The target is a GCN5-related N-acetyltransferase from Chthoniobacter.

Target sequence: MPSLARPVASLAIRSASEAEIPALRALAEKIWRESYVELLTPGQIDYMLAWMYAPETIARELREGVIWEIAWLDSEMIGFHSCTFEPEPRRLKLNKLYLLPEQQGLGFGQQLLERVHALAAERGAGAVWLQVNKQNARALRAYERAGYAVERSTVFDIGGGYVMDDFILTRAISLP

Starting nanobody sequence: EVQLVESGGGLVQAGGSLRLSCVASGISLSGSPLAWYRQPPGNERDWVATINGENTNYADSVKGRFTVSRDNAKNTLYLQMNSLEPEDTATYYCWDYDRSIWGQGTLVTVSS

In silico complex, binder last:
């Protein structure tokens, strides 16, 4: 019998709580170790996870008004994003956007990006911008399809002997 | 308004010392990797030093002479420059990685 195409499941995307920080950290670690194995050394992954996803860092960011939202498929955490609203010029920085590798290519990344763009519009932000590693071809293609364009390049020494070689990407947001 | 403002530059004799400051307004520097860069006259901007949490790293040309530090309570990044050489003459810039912003720079001139 021929199989019928299944509709794309919808994610529930909602704010992270402080109680969820340990699970969020564990999810980030799993995603990073699976997704960056060909781009970053294990030492660099360790260094960046310790810096970016320390539970105390996430807790402080939540208290300071940084947006952290978790993507749920039924009762499973499958991804997350983090954004910071900038008041002048009014823009939203997309700090982090991640999905479990086994959940990629199923339309969920687009749902996360649509959520980010909706948050930007809600806050009156005229643009969303982000940093992405120049060698991350999959992410670059996804952002390009979502209407992002390269604004500039940057290279930054992040300490520990590691360097980030990024594009800055920007997308305009239509305001009501 | 978000900005970084460098200060402490000036004219100094070779072998002397200067301390540069970078004060942030509109943002907290805590949690972000921060760096000093410099642009010698007529040249490209070169990396000098990075501080990320308690980790520091330095360009070979300044190692042992320059020290990067931060004071989170004052929202300030510092660069202590000792044993200055004429080759250290440059405009010095601070950089905030998480926000991808530069300061406006402070000029250091080292005379022989």
């Amino acid at each position: 019998m021929p199989s019928l195409a299944r509709p794309v499941a919808s994610l529930a995307i909602r704010s992270a709580s402080e109680a969820e920080i340990p699970a969020l950290r564990a999810l980030a670690e799993k995603i990073w170790r699976e997704s960056y194995v060909e781009l970053l050394t294990p030492g660099q992954i360790d260094y960046m996870l310790a810096w970016m996803y320390a539970p105390e860092t996430i807790a402080r960011e939540l208290r300071e008004g940084v947006i952290w939202e978790i993507a749920w498929l039924d009762s499973e955490m499958i991804g997350f994003h983090s954004c910071t609203f900038e008041p002048e010029p009014r823009r939203l920085k997309l700090n982090k956007l991640y999905l479990l590798p086994e959940q990629q290519g199923l339309g969920f990344g687009q749902q996360l990006l649509e959520r980010v763009h909706a948050l930007a519009a809600e806050r009156g932000a005229g643009a969303v911008w982000l940093q992405v590693n120049k060698q991350n071809a999959r992410a670059l293609r996804a952002y390009e399809r979502a209407g992002y364009a390269v604004e500039r390049s940057t290279v930054f020494d992040i300490g520990g002997g590691y360097v980030m070689d990024d594009f800055i990407l920007t997308r305009a947001i239509s305001l009501p | 308004e978000v900005q970084l403002v460098e200060s402490g530059g000036g004219l100094v004799q070779a072998g002397g010392s200067l301390r540069l400051s970078c004060v942030a307004s509109g943002i907290s520097l805590s949690g972000s990797p921060l760096a000093w860069y410099r642009q010698p006259p007529g040249n490209e901007r070169d990396w000098v030093a990075t501080i990320n949490g308690e980790n520091t790293n330095y360009a070979d040309s300044v190692k042992g002479r320059f020290t990067v530090s931060r004071d989170n309570a004052k929202n300030t990044l510092y660069l202590q420059m000792n044993s200055l050489e004429p080759e250290d003459t440059a405009t010095y810039y601070c950089w905030d990685y998480d926000r991808s912003i530069w300061g406006q720079g402070t000029l250091v001139t080292v005379s022989s």

The structures and binding effects described here, however plausible, are computed rather than measured.

## Variant 1: positions 54 and 55

Mutating glutamate 54 to tyrosine and asparagine 55 to phenylalanine is predicted to render the binder less potent than the starting design, which serves as the reference. In the binder's CDR2, Glu54 has no stable partner, while Asn55 rests against target Tyr47. The variant cannot be placed reliably on the target, so its contacts offer no explanation.

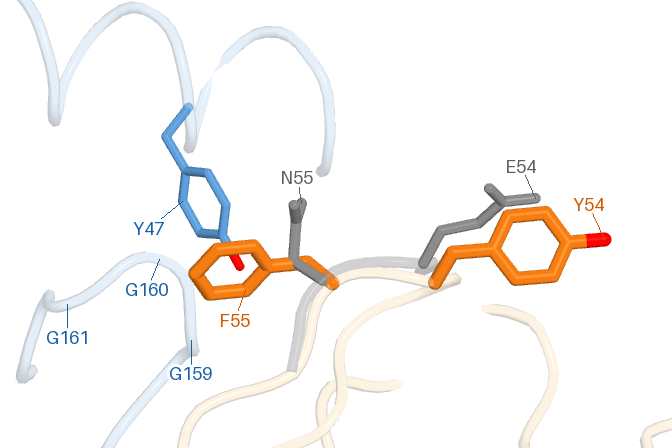
Glutamate 54 to tyrosine and asparagine 55 to phenylalanine are overlaid on the reference pose near target Tyr47 and Gly159, with old side chains gray, new ones orange and target residues blue. Dashes in these pictures mark polar contacts in a single prediction; some don't hold up in repeat predictions, and the text doesn't count them.

## Variant 2: positions 52 and 55

With asparagine 52 to isoleucine and asparagine 55 to phenylalanine, predicted binding weakens sharply. Binder Asn52 lies against target Trp51 and hydrogen-bonds to target Tyr47 and the Ile158 backbone. An isoleucine side chain cannot make those bonds, which may matter in this pose, though no dependable model of the variant confirms it.

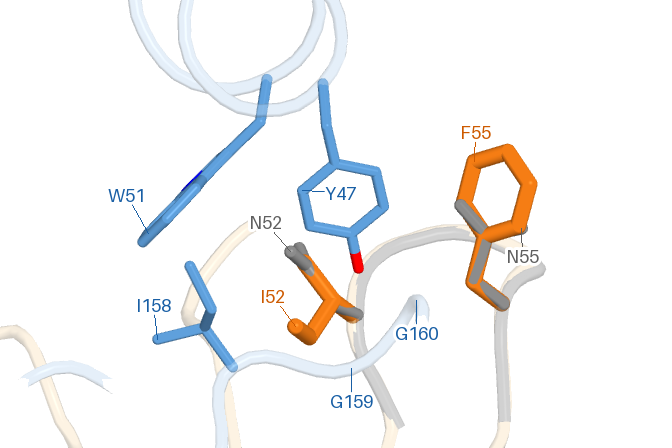
Asparagine 52 to isoleucine and asparagine 55 to phenylalanine are overlaid on the reference pose near target Tyr47, Trp51 and Ile158.

## Variant 3: positions 52 and 54

Against the reference, asparagine 52 to isoleucine with glutamate 54 to tyrosine is predicted to be far worse. The binder again gives up the Asn52 amide, and its placement is uncertain. Neither CDR2 mutation is tested alone, so the cost cannot be apportioned.

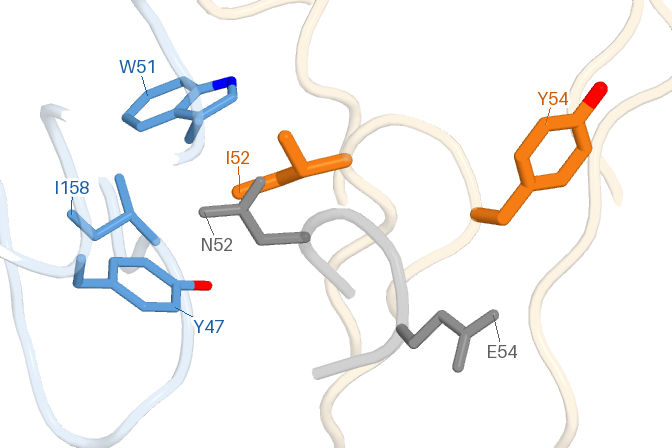
Asparagine 52 to isoleucine and glutamate 54 to tyrosine appear with target Tyr47, Trp51 and Ile158.

## Variant 4: positions 54 and 97

Glutamate 54 to tyrosine plus tyrosine 97 to asparagine is expected to make a worse binder. In the reference, CDR3 Tyr97 sits among target Trp51, Phe156, Ile158 and Met164 and hydrogen-bonds to target Asp166. Asparagine would probably cover less of this hydrophobic patch, but the new contacts are unresolved.

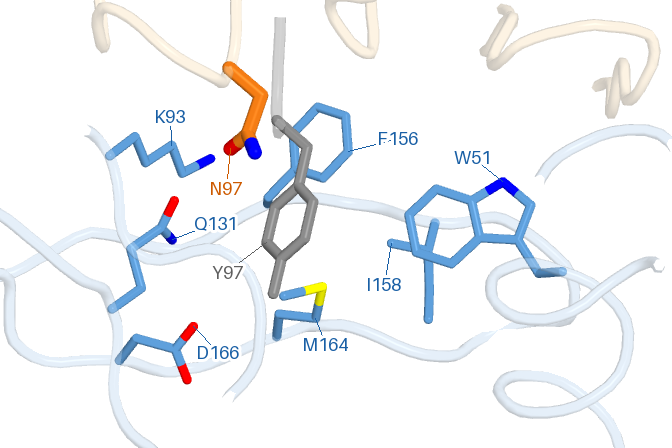
Tyrosine 97 to asparagine appears with target Trp51, Phe156, Ile158, Met164 and Asp166.

## Variant 5: positions 52 and 97

Between the reference and a variant with asparagine 52 to isoleucine and tyrosine 97 to asparagine, the better predicted binder is the reference. No trustworthy pose emerges. Losing the CDR2 amide and the CDR3 ring together may leave too little to hold the starting arrangement.

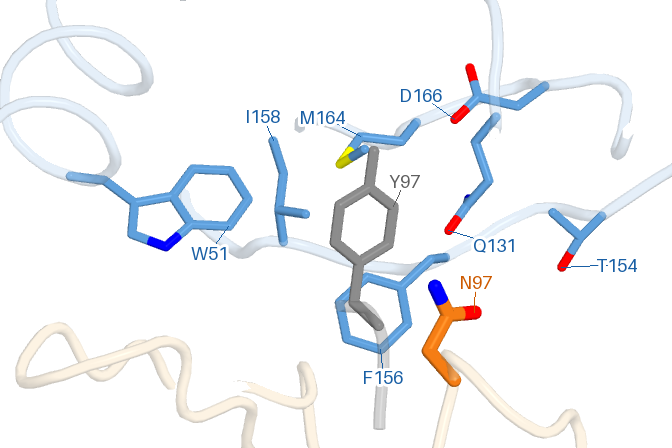
Tyrosine 97 to asparagine appears with target Gln131, Thr154, Phe156 and Asp166.

## Variant 6: positions 31 and 98

Mutating glycine 31 to alanine and aspartate 98 to glycine renders the binder much less potent in the prediction. The backbones of binder Gly31 and Asp98 hydrogen-bond to target Trp51 and Lys93, respectively. Removing or adding glycine changes the shapes a loop can adopt and could disturb these bonds, although the variant's pose is undetermined.

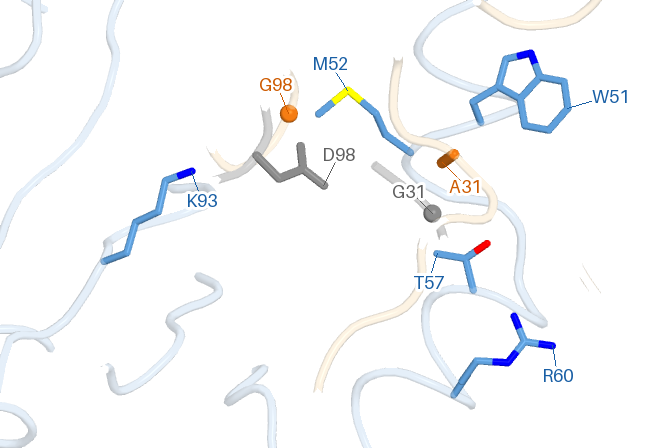
Glycine 31 to alanine and aspartate 98 to glycine appear with target Trp51, Met52 and Lys93.

## Variant 7: positions 97 and 98

With tyrosine 97 to isoleucine and aspartate 98 to isoleucine, modelled binding weakens greatly. The original residues bond through their backbones to target Gln131 and Lys93. Two adjacent branched, nonpolar side chains may suit this polar surface poorly, but there is no reliable complex to inspect.

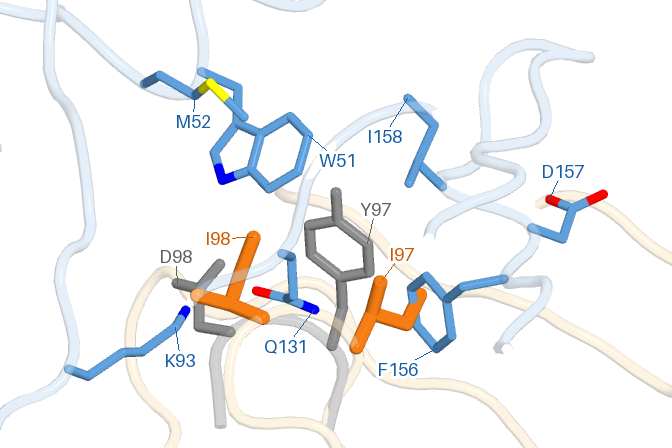
Tyrosine 97 to isoleucine and aspartate 98 to isoleucine are overlaid on the reference pose near target Lys93, Gln131 and Phe156.

## Variant 8: positions 31 and 55

Against the reference, glycine 31 to phenylalanine with asparagine 55 to phenylalanine is predicted to be better, and this variant becomes the reference. The binder shifts on the target. In CDR1, position 31 trades its backbone bond to target Trp51 for packing against target Glu64, Val66 and Thr84. Binder Phe55 keeps contact with target Tyr47 and adds Ala50 and Trp51.

Binder Asn52 now bonds to the target Trp51 backbone, while binder Tyr37 and Thr50 lose hydrogen bonds to the target's Val155 backbone and Asp157 side chain. The added packing plausibly outweighs these losses, though neither ring can be credited alone.

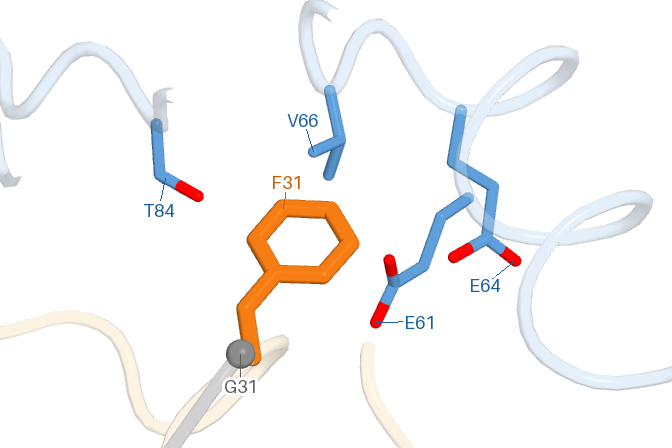
Glycine 31 to phenylalanine appears near target Glu64, Val66 and Thr84, with the old binder overlaid on the new pose.

## Variant 9: positions 52 and 55

Asparagine 52 to serine plus phenylalanine 55 to tyrosine is expected to make a far worse binder. Both reference residues touch target Trp51. Serine may be too small to keep that contact, and tyrosine's hydroxyl may fit poorly against the helix, but without a credible pose both ideas remain conjecture.

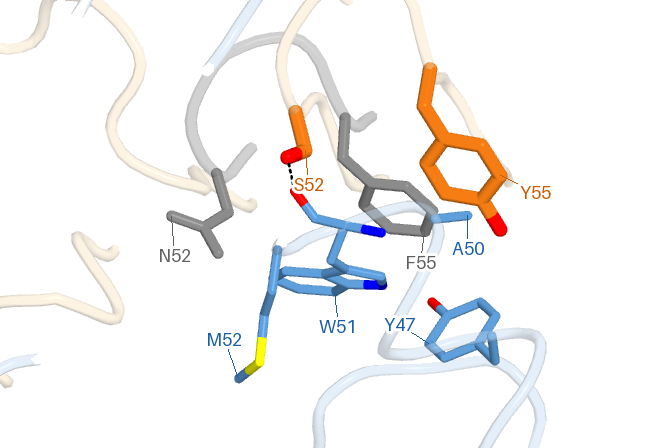
Asparagine 52 to serine and phenylalanine 55 to tyrosine appear with target Tyr47, Ala50 and Trp51.

## Variant 10: positions 33 and 54

Between the reference and a variant with proline 33 to leucine and glutamate 54 to phenylalanine, the prediction strongly favors the reference. Binder Pro33 touches target Trp51, and in the shifted pose binder Glu54 meets target Glu56 and Thr57 and forms a salt bridge with Arg60. Phenylalanine cannot keep that charge pairing, a likely cost, though the variant's own contacts are uncertain.

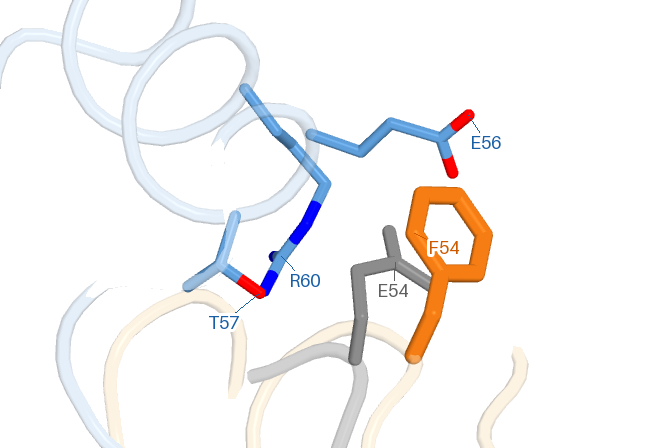
Glutamate 54 to phenylalanine appears with target Glu56, Thr57 and Arg60.

## Variant 11: positions 52 and 97

Mutating asparagine 52 to isoleucine and tyrosine 97 to asparagine is predicted to render the binder more potent, and both mutations join the reference. Binder Ile52 gives up the bond to the target Trp51 backbone but lies against both Trp51 and Phe156, aromatic partners suited to a nonpolar side chain. Binder Asn97 stays against target Phe156 and bonds to Thr154 in place of Asp166. Framework Tyr37 gains a bond to target Asp157.

The same pair is unfavorable in variant 5. The difference is binder Phe31 and Phe55, which presumably establish a pose that suits it.

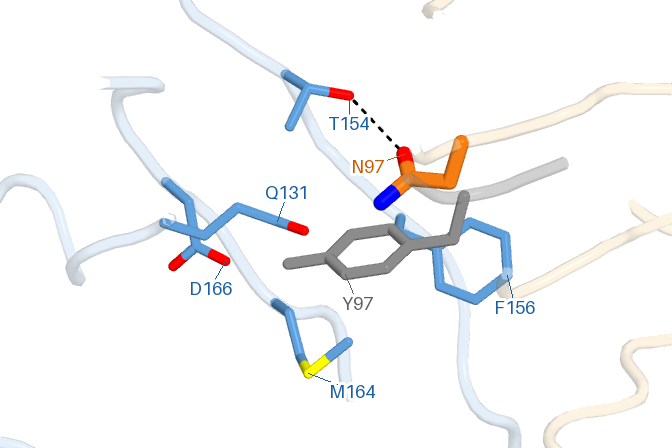
Tyrosine 97 to asparagine appears with target Thr154, Phe156 and Asp166.

## Variant 12: positions 33 and 99

With proline 33 to tyrosine and arginine 99 to histidine, predicted binding improves, giving a new reference. Binder Tyr33 keeps proline's contact with target Phe156 and extends to Met164. Binder His99 loses arginine's salt bridge to target Glu86 and only grazes the surface. Wider hydrophobic coverage may compensate, but the two effects are not separated.

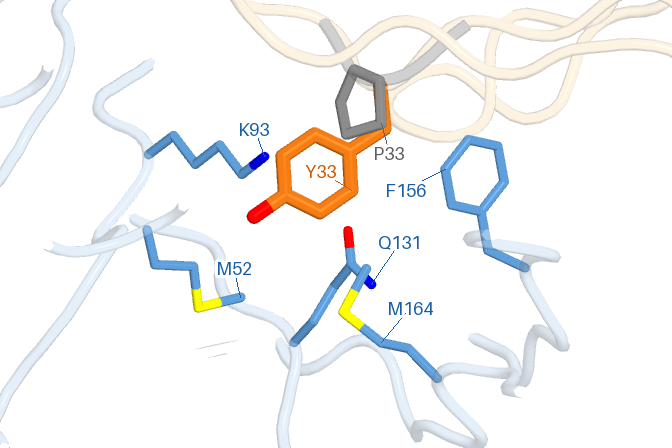
Proline 33 to tyrosine appears with target Met52, Phe156 and Met164.

## Variant 13: positions 34 and 100

Against the reference, leucine 34 to lysine with serine 100 to alanine is predicted to be worse. Binder Ala100 still touches target Arg152 but loses serine's hydrogen bond to it, although the binder's Asn97 backbone gains one. Binder position 34 hardly reaches target Phe156 with either residue, so any cost there may arise within the nanobody.

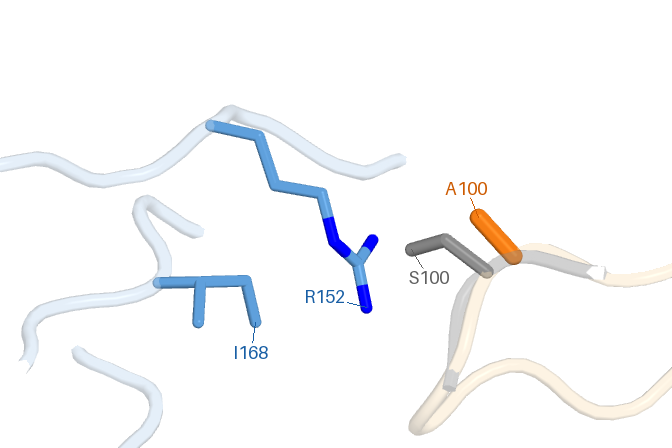
Serine 100 to alanine appears with target Arg152 and Ile168.

## Variant 14: positions 34 and 98

Leucine 34 to methionine plus aspartate 98 to tyrosine is expected to make a much worse binder. Binder Asp98 forms a salt bridge with target Lys93 and a backbone hydrogen bond to target Arg152. Tyrosine keeps the packing against target Lys93 and Trp129 but loses both polar links, which seem worth more than relief from the like charge of target Glu86. Binder position 34 remains marginal to the interface.

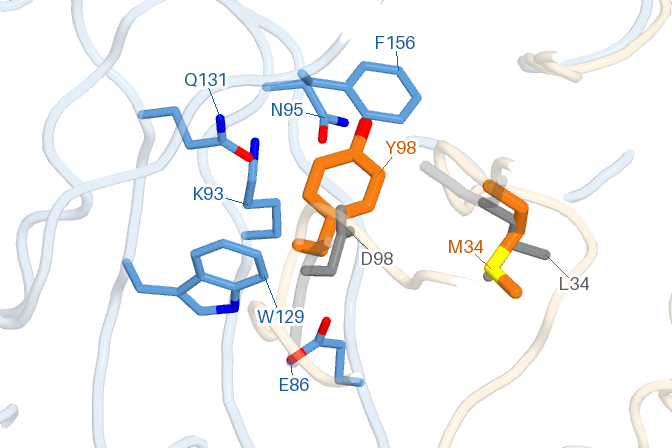
Leucine 34 to methionine and aspartate 98 to tyrosine appear with target Glu86, Lys93, Trp129 and Phe156.

## Variant 15: positions 34 and 100

Between the reference and a variant with leucine 34 to methionine and serine 100 to arginine, the better predicted binder is the reference, by a wide margin. Binder Arg100 adds contact with target Ile168 and bonds to Thr154 and the Ser153 backbone. However, it brings positive charge beside target Arg152, which loses its bonds to binder positions 98 and 100. Repulsion is a plausible cause, though binder Met34, still scarcely touching the target, could contribute here and in variant 14.

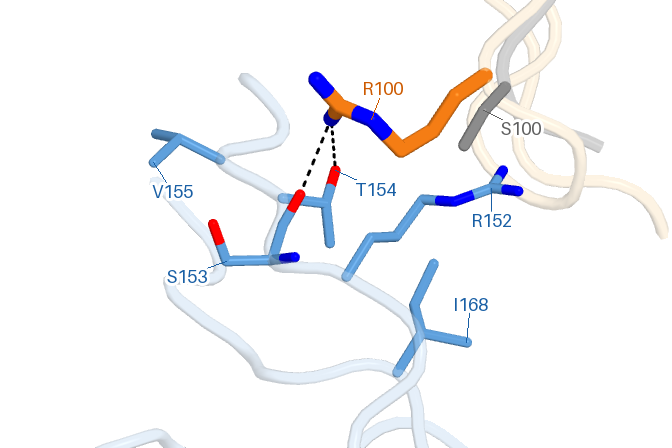
Serine 100 to arginine appears with target Arg152, Ser153, Thr154 and Ile168.

## Variant 16: positions 55 and 98

Mutating phenylalanine 55 to serine and aspartate 98 to arginine is predicted to render the binder far less potent. Serine removes the ring lying against target Tyr47 and Trp51, and arginine reverses the charge facing target Lys93. Either could be costly, and the modelling settles on no pose that would distinguish them.

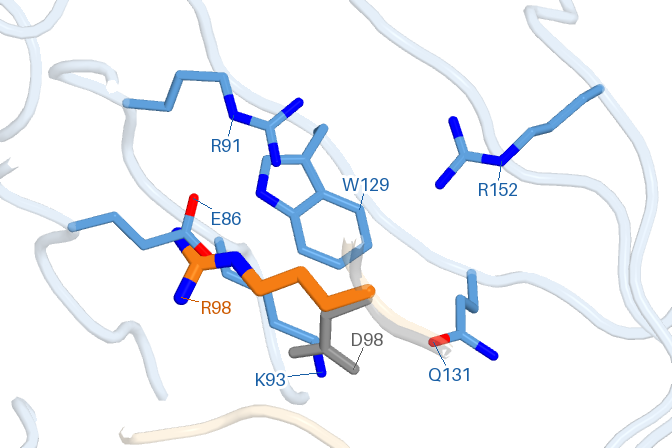
Aspartate 98 to arginine is overlaid on the reference pose near target Glu86, Lys93 and Arg152.

## The resulting design

The best design is variant 12, predicted to bind far better than the start. It carries Phe31, Tyr33, Ile52, Phe55, Asn97 and His99, and its interface is modelled with confidence.

Final sequence: EVQLVESGGGLVQAGGSLRLSCVASGISLSFSYLAWYRQPPGNERDWVATIIGEFTNYADSVKGRFTVSRDNAKNTLYLQMNSLEPEDTATYYCWDNDHSIWGQGTLVTVSS

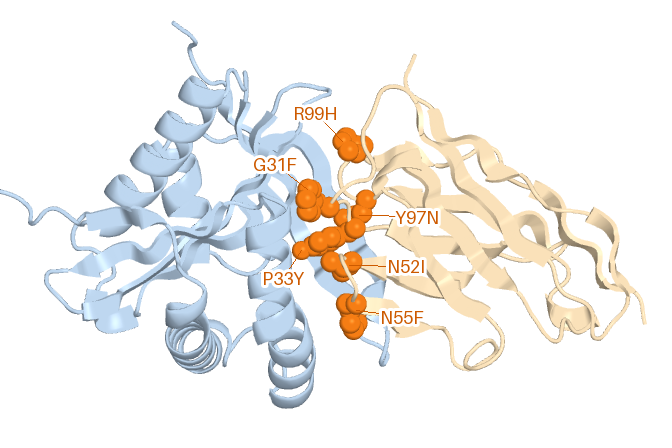
The final complex shows the target in pale blue and the binder in pale orange, with side chains that differ from the start as orange spheres.

## What the target wants

The predictions favor hydrophobic coverage of target Trp51 and Phe156. Binder Ile52 spans both, Phe55 covers target Tyr47 and Trp51, and binder Tyr33, Ala35, Thr50 and Trp95 gather around Phe156. An aromatic ring at binder position 31 extends the interface to target Val66 and Thr84.

Around this core, they favor matched polar partners: acidic binder residues at 54 and 98 for target Arg60 and Lys93, a small hydroxyl at 100 for target Arg152, an amide at 97 for target Gln131 and Thr154, and framework Tyr37 for target Asp157.

They disfavor variants that put positive charge at binder positions 98 or 100, remove either acid, or replace Phe55 or Leu34. Ile52 and Asn97 are favored only once Phe31 and Phe55 are present. Because every mutation comes with a partner, these preferences apply to combinations, and a rejected pair can merit another test after the pose changes.